# Mutating a minibinder against an Erythrobacter Rossmann fold protein

The target is a Rossmann fold domain-containing protein from Erythrobacter.

Target sequence: MAEQVVQTIGDLHESSLAAAKAFFDDHYDRTLELLGGENVKSLVIALPAAGPDHDDWRRTLARDLARAQTPKRVNVMGASNPDAAQEMLTYLRNAPGVTGQYLAAHE

Starting binder sequence: GLSAKELLKLLREAQKYISEIEDEIIEKIYKENGEPEDEDASVTYIFKSKEGLYVKIEVTKYPDGEIYLTDFDYSDDEDDLLN

Co-folded model of the target and the binder:
């Protein structure tokens, strides 16, 4: 039975560079702490919905964390509403072959 | 952009595609990259979804020996995925 942990971040910044800086300044240590749990097999970093100018740093974050943490899976998610977020989290919990993804849902 | 339901439908198609050709994917990884012991090795596929979208997937083998879907993108124009 896989243990999936969700790190939910409610706000960062509107600018992509400021958001990336805020993530590393304010949340990255917590990310590593969560990944250090012995029973954690999957981490999802749930970020606020954002425009496409954030895609690159979010994809890079997911890719670099997944590579560093294998065989633990790390995915990053951006969702516009709680129902979409829950559907994506359920998918990721049951998708052991999926890692390093930034998944953005619109609507 | 796609809704969550539409996105997950495409992701499930990608997983099925990978599972149906897993041996071919592994062979392609080795043919293009050799047998890397301490580095990632990746291959890319583009396929057409049931809805007519082009879907680009990256499949990566990490040093642990397992393969994963590690990138995913889609477009109604295949040329958008080649850049």
């Amino acid at each position: 039975m896989a243990e999936q942990v969700v790190q939910t971040i409610g706000d960062l910044h509107e600018s992509s560079l400021a958001a990336a800086k805020a993530f590393f300044d304010d949340h990255y240590d917590r990310t590593l702490e969560l990944l250090g749990g012995e029973n954690v097999k999957s981490l999802v970093i749930a970020l606020p919905a954002a425009g496409p100018d954030h895609d690159d740093w979010r994809r890079t974050l997911a890719r670099d964390l997944a590579r560093a943490q294998t065989p633990k899976r790390v995915n990053v998610m951006g969702a516009s509403n709680p129902d979409a977020a829950q559907e994506m989290l359920t998918y990721l919990r049951n998708a052991p072959g999926v890692t390093g993804q930034y998944l953005a849902a619109h609507e | 952009g796609l809704s969550a339901k539409e996105l997950l439908k495409l992701l499930r198609e990608a997983q099925k595609y990978i599972s149906e050709i897993e041996d071919e994917i592994i062979e392609k990884i080795y043919k293009e990259n050799g047998e890397p012991e301490d580095e990632d090795a990746s291959v890319t596929y583009i396929f057409k979804s049931k809805e007519g979208l082009y879907v680009k997937i990256e499949v990566t083998k990490y040093p642990d020996g397992e393969i994963y879907l590690t990138d995913f993108d889609y477009s109604d124009d295949e040329d958008d995925l080649l850049n």

Nothing here was measured: every structure and every effect on binding is a computed prediction.

## Trial 1: Ser3Asp/Tyr68Leu

Problem: The binder's loop residue Ser3 only grazes the target's C-terminus, while Tyr68, in strand 3, rests against the target's Arg73, Gly97 and Thr99. Does Ser3Asp/Tyr68Leu leave predicted binding intact?

Solution: No, it impairs it severely. Asp3 remains peripheral, Leu68 misses the target's Arg73, and the binder's Tyr62 loses the target's Arg67 and Thr70. The aromatic ring may help seat this edge of the sheet, but either mutation could be responsible.

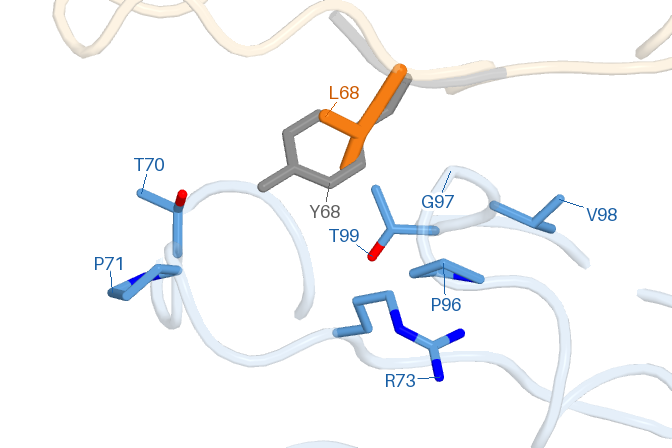
Tyr68Leu near the target's Arg73, Gly97 and Thr99, with the old side chain gray, the new one orange and target residues blue. Dashes in these pictures mark polar contacts in a single prediction; the text follows the consensus of the predictions, so the two can differ.

## Trial 2: Leu2Ser/Leu8Phe

Problem: The binder's loop residue Leu2 forms a backbone hydrogen bond with the target's His106, and Leu8, in helix 1, nestles against the target's Glu87, Met88 and Tyr91. How does Leu2Ser/Leu8Phe affect predicted binding?

Solution: Very unfavourably. Ser2 has no lasting hold on the target. Phe8 keeps leucine's partners, but the binder's Ala4 and Arg12 lose theirs. The larger ring may prop the helix away, or the loosened N-terminus may be the cause.

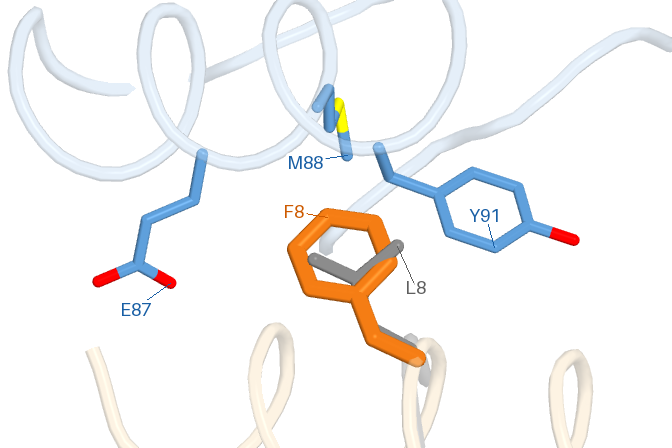
Leu8Phe beside the target's Glu87, Met88 and Tyr91.

## Trial 3: Ala4Gly/Leu11Ile

Problem: In the binder's helix 1, Ala4 touches the target's Ala84, and Leu11 lies against the target's Tyr91 and Leu103. Is binding predicted to be tighter or looser after Ala4Gly/Leu11Ile?

Solution: Much looser. Gly4 merely brushes the target, while Ile11 keeps both partners. Glycine removes a methyl contact, and both new residues favour helices less than the old ones, so the helix may suffer from either.

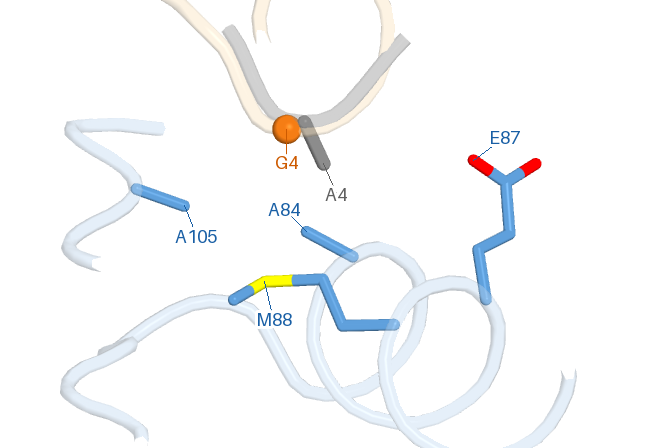
Ala4Gly near the target's Ala84, Glu87, Met88 and Ala105.

## Trial 4: Gln15Tyr

Problem: Gln15, in the binder's helix 1, hydrogen-bonds to the target's Tyr91 and sits against that ring and Val98. Is the Gln15Tyr variant predicted to be a poorer binder than the running best?

Solution: Yes, far poorer. Tyr15 gives up those interactions and touches the target's Gly97 instead. A rigid ring probably cannot fit where the slim glutamine places its polar tip.

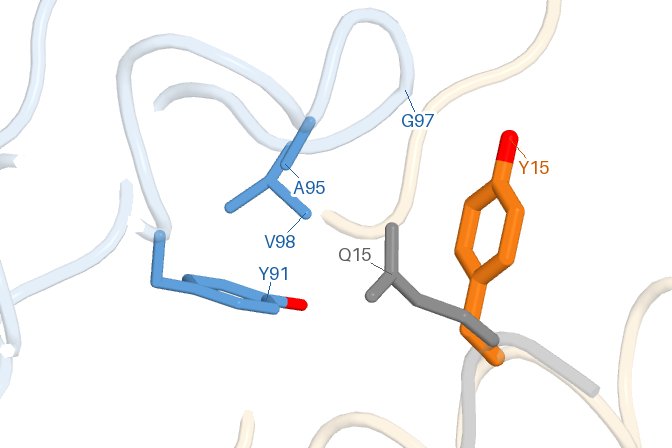
Gln15Tyr among the target's Tyr91, Ala95, Gly97 and Val98.

## Trial 5: Gly1Thr/Leu11Ile

Problem: The binder's N-terminal Gly1 skims the target's His106, and Leu11 contacts the target's Tyr91 and Leu103. Good or bad for predicted binding: Gly1Thr/Leu11Ile?

Solution: Very bad. Thr1 settles against His106 and Ile11 keeps leucine's partners, but the salt bridge from the binder's Lys5 to the target's Glu87 disappears. Ile11 now features in two large setbacks, which casts suspicion on its branching close to the backbone without isolating it.

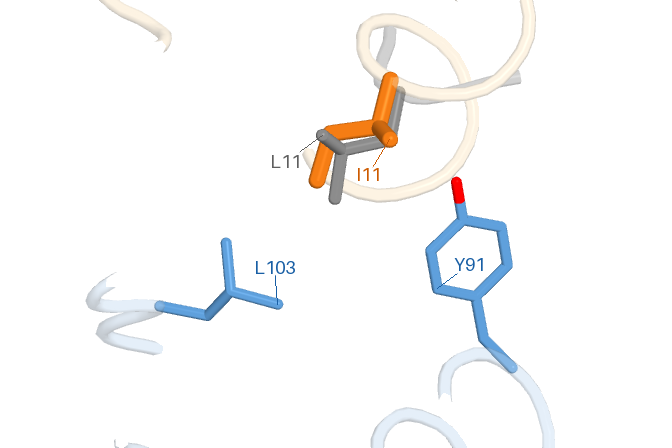
Leu11Ile beside the target's Tyr91 and Leu103.

## Trial 6: Leu8Val

Problem: The binder's Leu8 meets Glu87, Met88 and Tyr91 on a target helix. Does Leu8Val leave predicted binding intact?

Solution: Yes, essentially untouched. Val8 retains Met88 and Tyr91, while the binder's Ala4 picks up Glu87 and its Leu7 reaches Met88. Neighbours seem to compensate for the smaller side chain. The running best is still the starting design.

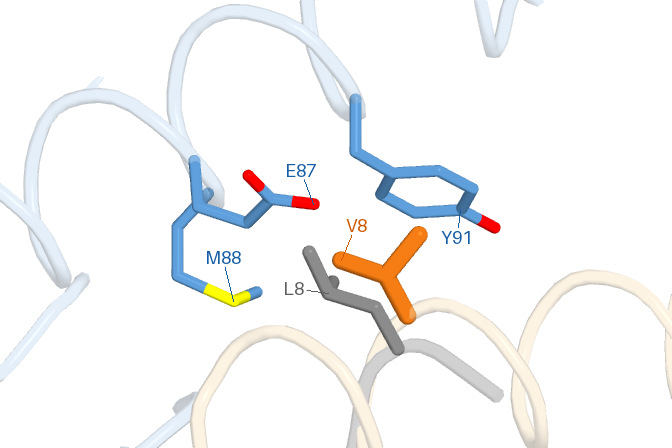
Leu8Val beside the target's Glu87, Met88 and Tyr91.

## Trial 7: Asp40Glu

Problem: Asp40, in a binder loop, lies against the target's Arg67 and forms a salt bridge with it. What is the predicted effect of Asp40Glu on binding?

Solution: Neutral: binding is about unaltered, and the mutation is not kept. Glu40 preserves both interactions, and the binder's Ser3 gains contact with the target's Glu107. The loop and the flexible arginine can presumably absorb the extra length.

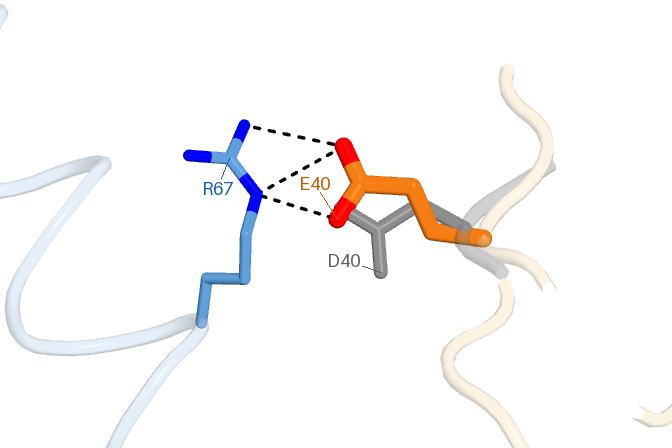
Asp40Glu next to the target's Arg67.

## Trial 8: Leu11Val

Problem: The binder's Leu11 spans the target's Tyr91, on a helix, and Leu103, on a strand. Tighter or looser predicted binding after Leu11Val?

Solution: Looser. Val11 touches Tyr91 but falls short of Leu103. The binder's Leu7 gains the target's Leu103 and Ala104, and its Asp73 meets the target's Arg59, without making up the loss. Position 11 appears to need more reach than valine offers.

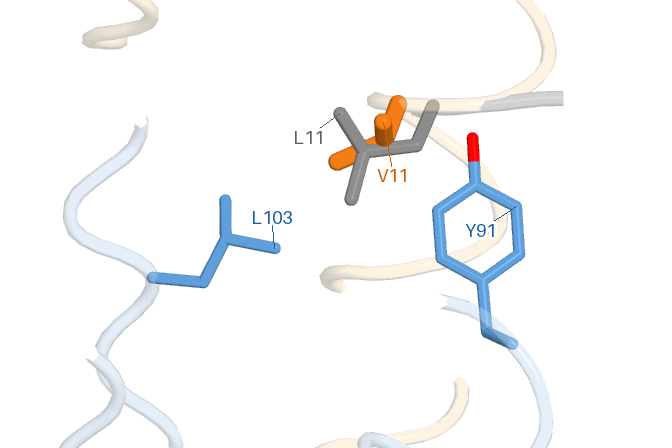
Leu11Val with the target's Tyr91 and Leu103.

## Trial 9: Asp64Glu

Problem: Asp64, in a binder loop, hydrogen-bonds to the target's Thr70. Is the Asp64Glu variant expected to bind more poorly than the running best?

Solution: No, about equally, and it is not adopted. Glu64 makes no consistent contact with the target. The lost hydrogen bond is probably worth little, as is common where water competes for both partners.

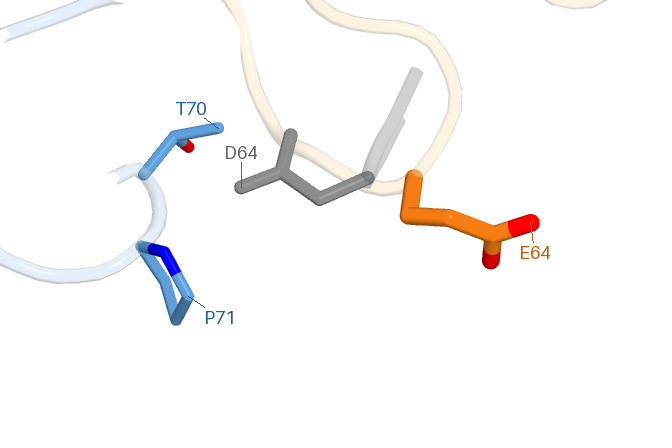
Asp64Glu near the target's Thr70 and Pro71.

## Trial 10: Arg12Lys/Thr70Ala

Problem: The binder's Arg12, in helix 1, leans on the target's Tyr91. The binder's Thr70, in strand 3, makes a hydrogen bond involving backbone with the target's Gln101. Is Arg12Lys/Thr70Ala predicted to be good or bad for binding?

Solution: Bad, by a wide margin. Lys12 still meets Tyr91, but Ala70 hardly reaches the target, and the binder's Lys5 loses its salt bridge to the target's Glu87. Alanine favours strands less than threonine does and may loosen this edge, though Lys12 could also contribute.

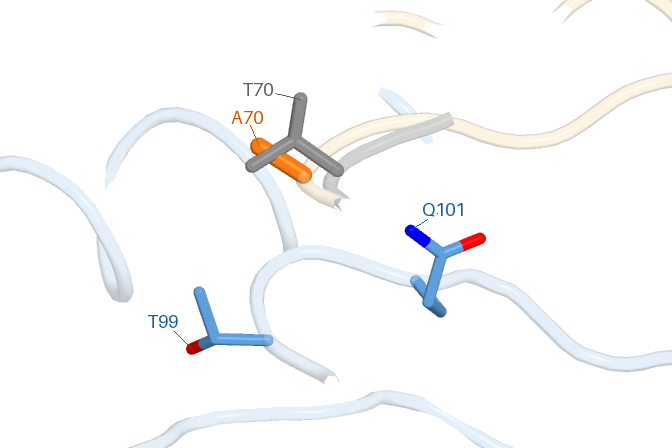
The binder's Thr70Ala near the target's Thr99 and Gln101.

## Trial 11: Ser3Lys

Problem: The binder's Ser3 has only glancing contact with the target's Ala105, His106 and Glu107. Does predicted binding survive Ser3Lys?

Solution: Yes, essentially unchanged. Lys3 lies against Glu107, while the binder's Tyr68 loses the target's Arg73. Opposite charges meet without forming a salt bridge, perhaps because the target's terminus is mobile. The starting design remains the running best.

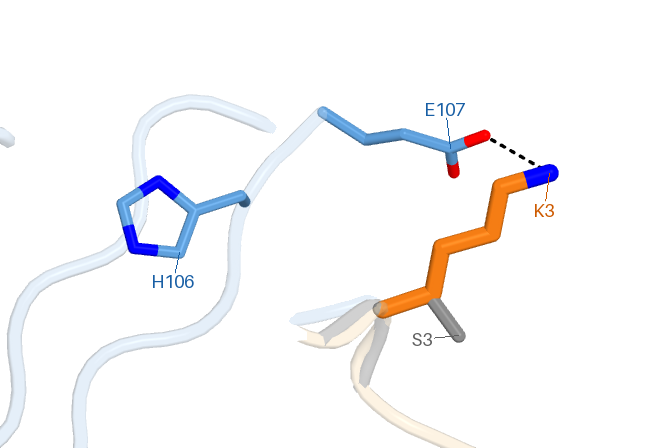
Ser3Lys beside the target's His106 and Glu107.

## Trial 12: Leu11Gln/Gln15Glu

Problem: The binder's Leu11 contacts the target's Tyr91 and Leu103. One turn along, Gln15 hydrogen-bonds to Tyr91 and also touches the target's Val98. How does Leu11Gln/Gln15Glu affect predicted binding?

Solution: Favourably: binding improves, and this becomes the running best. Gln11 keeps leucine's contacts and adds a hydrogen bond to the target's Gln101, while Glu15 preserves glutamine's interactions. The binder's Tyr62 gains the target's Thr99, although the binder's Thr70 loses its bond to Gln101.

Glutamine may suit position 11 by combining reach with a polar tip, and a carboxylate may accept Tyr91's hydrogen bond more strongly. Neither mutation can claim the gain alone.

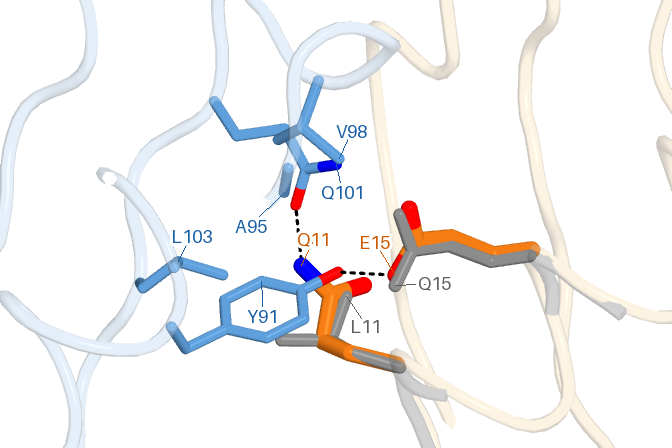
Leu11Gln and Gln15Glu among the target's Tyr91, Val98, Gln101 and Leu103.

## Trial 13: Asp40Pro

Problem: In the running best, the binder's Asp40 still forms a salt bridge with the target's Arg67. Is binding modelled as tighter or looser after Asp40Pro?

Solution: Neither, really, so Asp40 stays. Pro40 rests against Arg67 with no charge to pair. The salt bridge seems dispensable, at least when a proline ring supplies contact instead.

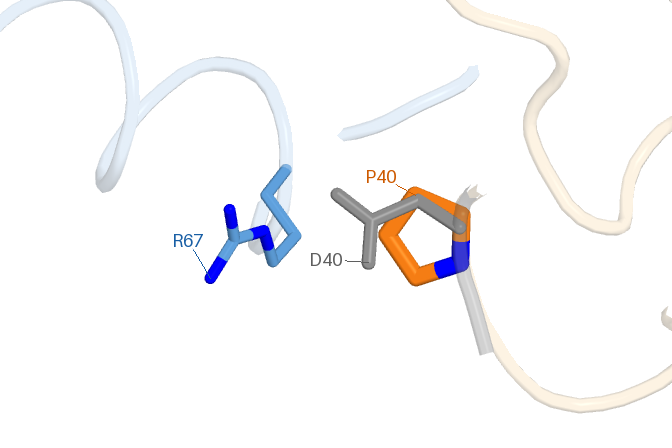
Asp40Pro next to the target's Arg67.

## Trial 14: Gln11Leu/Glu58Asp

Problem: The binder's Gln11 touches the target's Tyr91 and Leu103 and hydrogen-bonds to its Gln101. Glu58, in the binder's strand 2, forms a salt bridge with the target's Arg63. Is Gln11Leu/Glu58Asp predicted to give a poorer binder than the running best?

Solution: Yes, a poorer binder. Leu11 keeps the nonpolar contacts but not the hydrogen bond, and the shorter Asp58 loses hold of Arg63. The binder's Tyr62 and Thr70 leave the target's Thr99, and the target's Arg59 switches from the binder's Asp71 to Asp73. Either lost polar link could account for the decline.

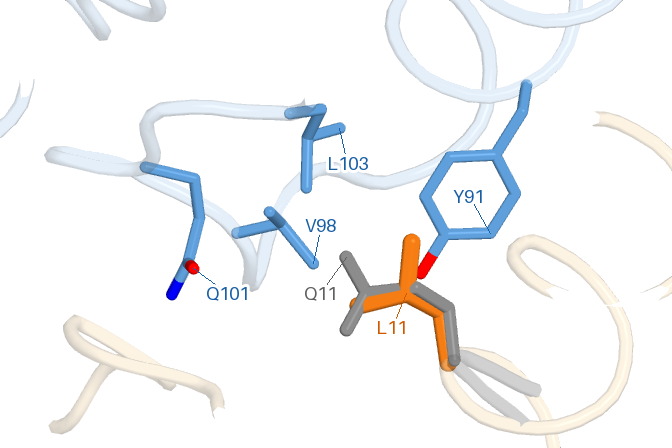
Gln11Leu among the target's Tyr91, Val98, Gln101 and Leu103.

## Trial 15: Tyr62Asp

Problem: Tyr62, in the binder's strand 2, lies across the target's Arg67, Thr70 and Thr99. Good or bad for expected binding: Tyr62Asp?

Solution: Very bad. The variant cannot be placed reliably on the target, so its contacts are unknown. Aspartate might seem a natural partner for Arg67, but it probably cannot replace a broad ring bridging separate parts of the surface.

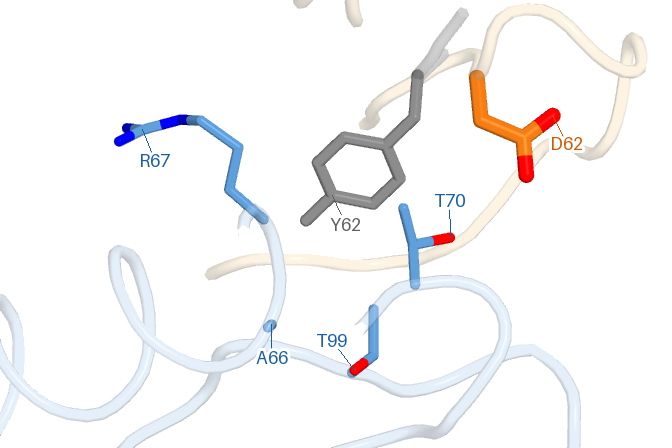
Tyr62Asp, laid onto the earlier design's pose, near the target's Ala66, Arg67, Thr70 and Thr99.

## Trial 16: Gln11Tyr

Problem: The binder's Gln11 sits against the target's Tyr91 and Leu103, with its tip bonded to the target's Gln101. Does Gln11Tyr leave predicted binding intact?

Solution: Yes, essentially untouched, and Gln11 is retained. Tyr11 keeps these interactions and also lies against Gln101, to which the binder's Thr70 bonds again. The binder's Ala4, Lys5 and Tyr62 each lose some contact. Tyrosine, like glutamine, offers reach and a polar end, which may explain the tolerance.

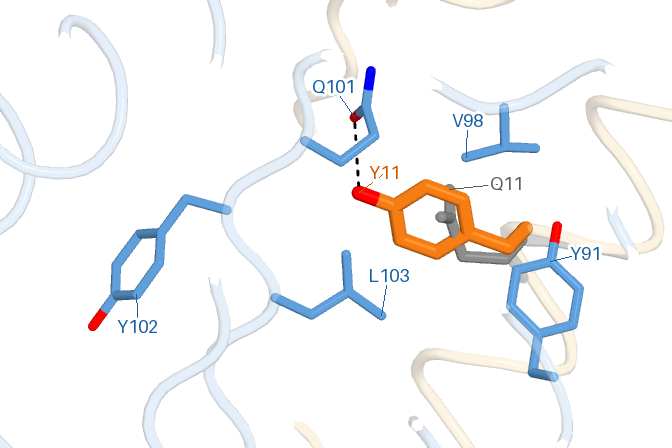
Gln11Tyr among the target's Tyr91, Gln101 and Leu103.

## Trial 17: Lys5Tyr/Asp40Gln

Problem: The binder's Lys5, in helix 1, lies along the target's Glu87 and pairs with its charge. The binder's Asp40 forms a salt bridge with the target's Arg67. What is the predicted effect of Lys5Tyr/Asp40Gln on binding?

Solution: Strongly unfavourable, and no trustworthy arrangement of the complex emerges. Both mutations remove a salt-bridging charge. Since position 40 tolerates uncharged proline, Lys5Tyr is the likelier cause, but that remains an inference.

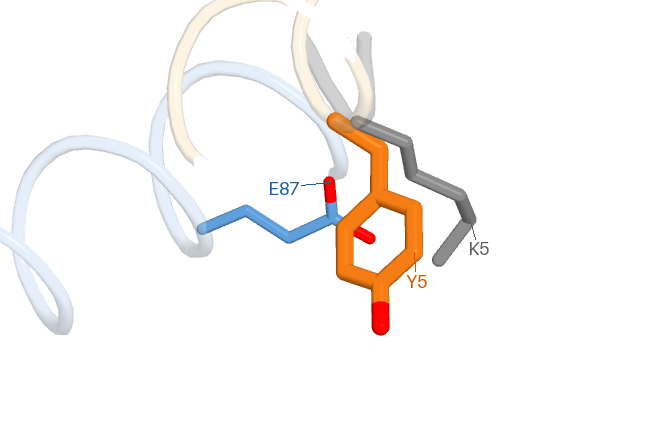
Lys5Tyr next to the target's Glu87.

## Trial 18: Leu8Phe/Tyr68Phe

Problem: The binder's Leu8 contacts the target's Glu87, Met88 and Tyr91, and Tyr68 now rests on the target's Gly97 and Thr99. Tighter or looser predicted binding after Leu8Phe/Tyr68Phe?

Solution: Far looser. Both rings keep the old partners, and Phe68 adds the target's Arg73. Yet the binder's Ala4, Gln11 and Asp71 lose the target's Met88, Leu103 and Arg59, respectively. As in trial 2, Phe8 accompanies lost contacts along helix 1, suggesting crowding, though the missing hydroxyl at position 68 may also matter.

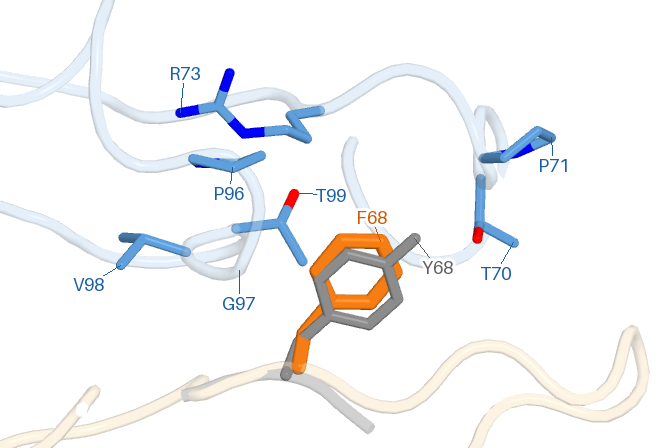
Tyr68Phe near the target's Arg73, Gly97 and Thr99.

## Trial 19: Phe72Met

Problem: Phe72, in the binder's strand 3, hydrogen-bonds through its backbone to the target's Arg59. Is the Phe72Met variant predicted to be a poorer binder than the running best?

Solution: No, it is a better binder, and it becomes the running best. Met72 only brushes the target's Arg59 and Gln101, so the contacts do not explain the gain. A flexible methionine might let the binder settle more comfortably.

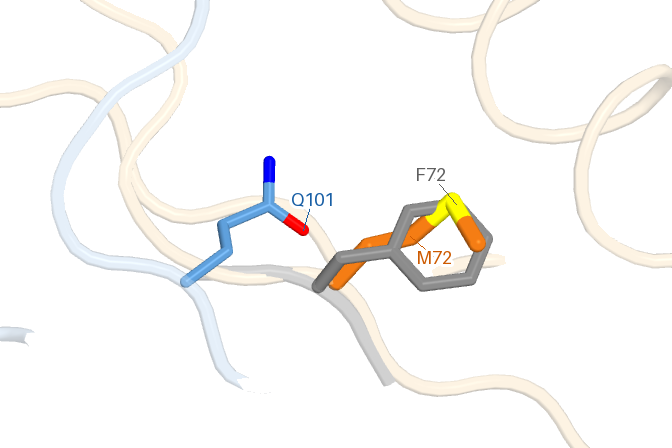
Phe72Met near the target's Gln101.

## The overall best design

The best design carries Leu11Gln/Gln15Glu/Phe72Met. It is predicted to bind far better than the starting design, and its interface is modelled with confidence.

Final binder sequence: GLSAKELLKLQREAEKYISEIEDEIIEKIYKENGEPEDEDASVTYIFKSKEGLYVKIEVTKYPDGEIYLTDMDYSDDEDDLLN

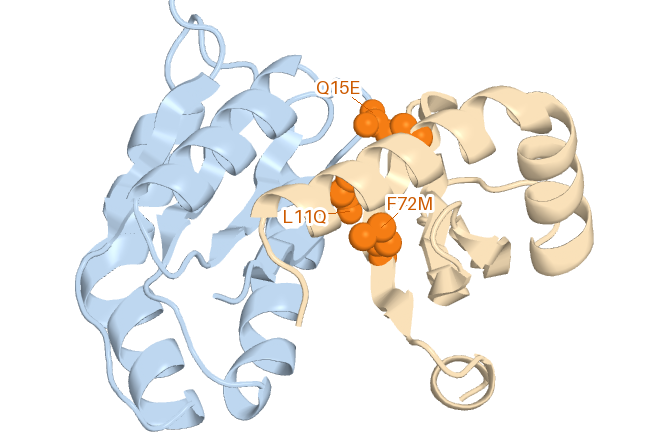
The whole final complex, with the target pale blue, the binder pale orange and the side chains that differ from the start as orange spheres.

## What this target wants from a binder

The predictions favour a helix laid over the target's Met88, Tyr91 and Leu103. On the binder, that means a modest aliphatic residue at position 8, leucine or valine, and a long, polar-tipped one at 11, glutamine or tyrosine. In the final design Gln11 hydrogen-bonds to the target's Tyr91 rather than Gln101. Position 15 suits a slim hydrogen-bonding partner for that tyrosine, glutamate or glutamine. Keeping Ala4, and Lys5 opposite the target's Glu87, looks prudent.

The binder's sheet supplies the other main surface. Its Leu69 pairs through the backbone with the target's Gly97 and Thr99, and the predictions favour keeping the broad ring of Tyr62 and choosing methionine over phenylalanine at 72. Evidence for the binder's Tyr68, Thr70 and Glu58, the last opposite the target's Arg63, comes only from paired mutations. Binder loop positions 3, 40 and 64 each tolerate some change.

The clearest things to avoid are tyrosine at binder position 15, aspartate at 62 and valine at 11. Phenylalanine at 8 and isoleucine at 11 are also suspect, although neither is tested alone.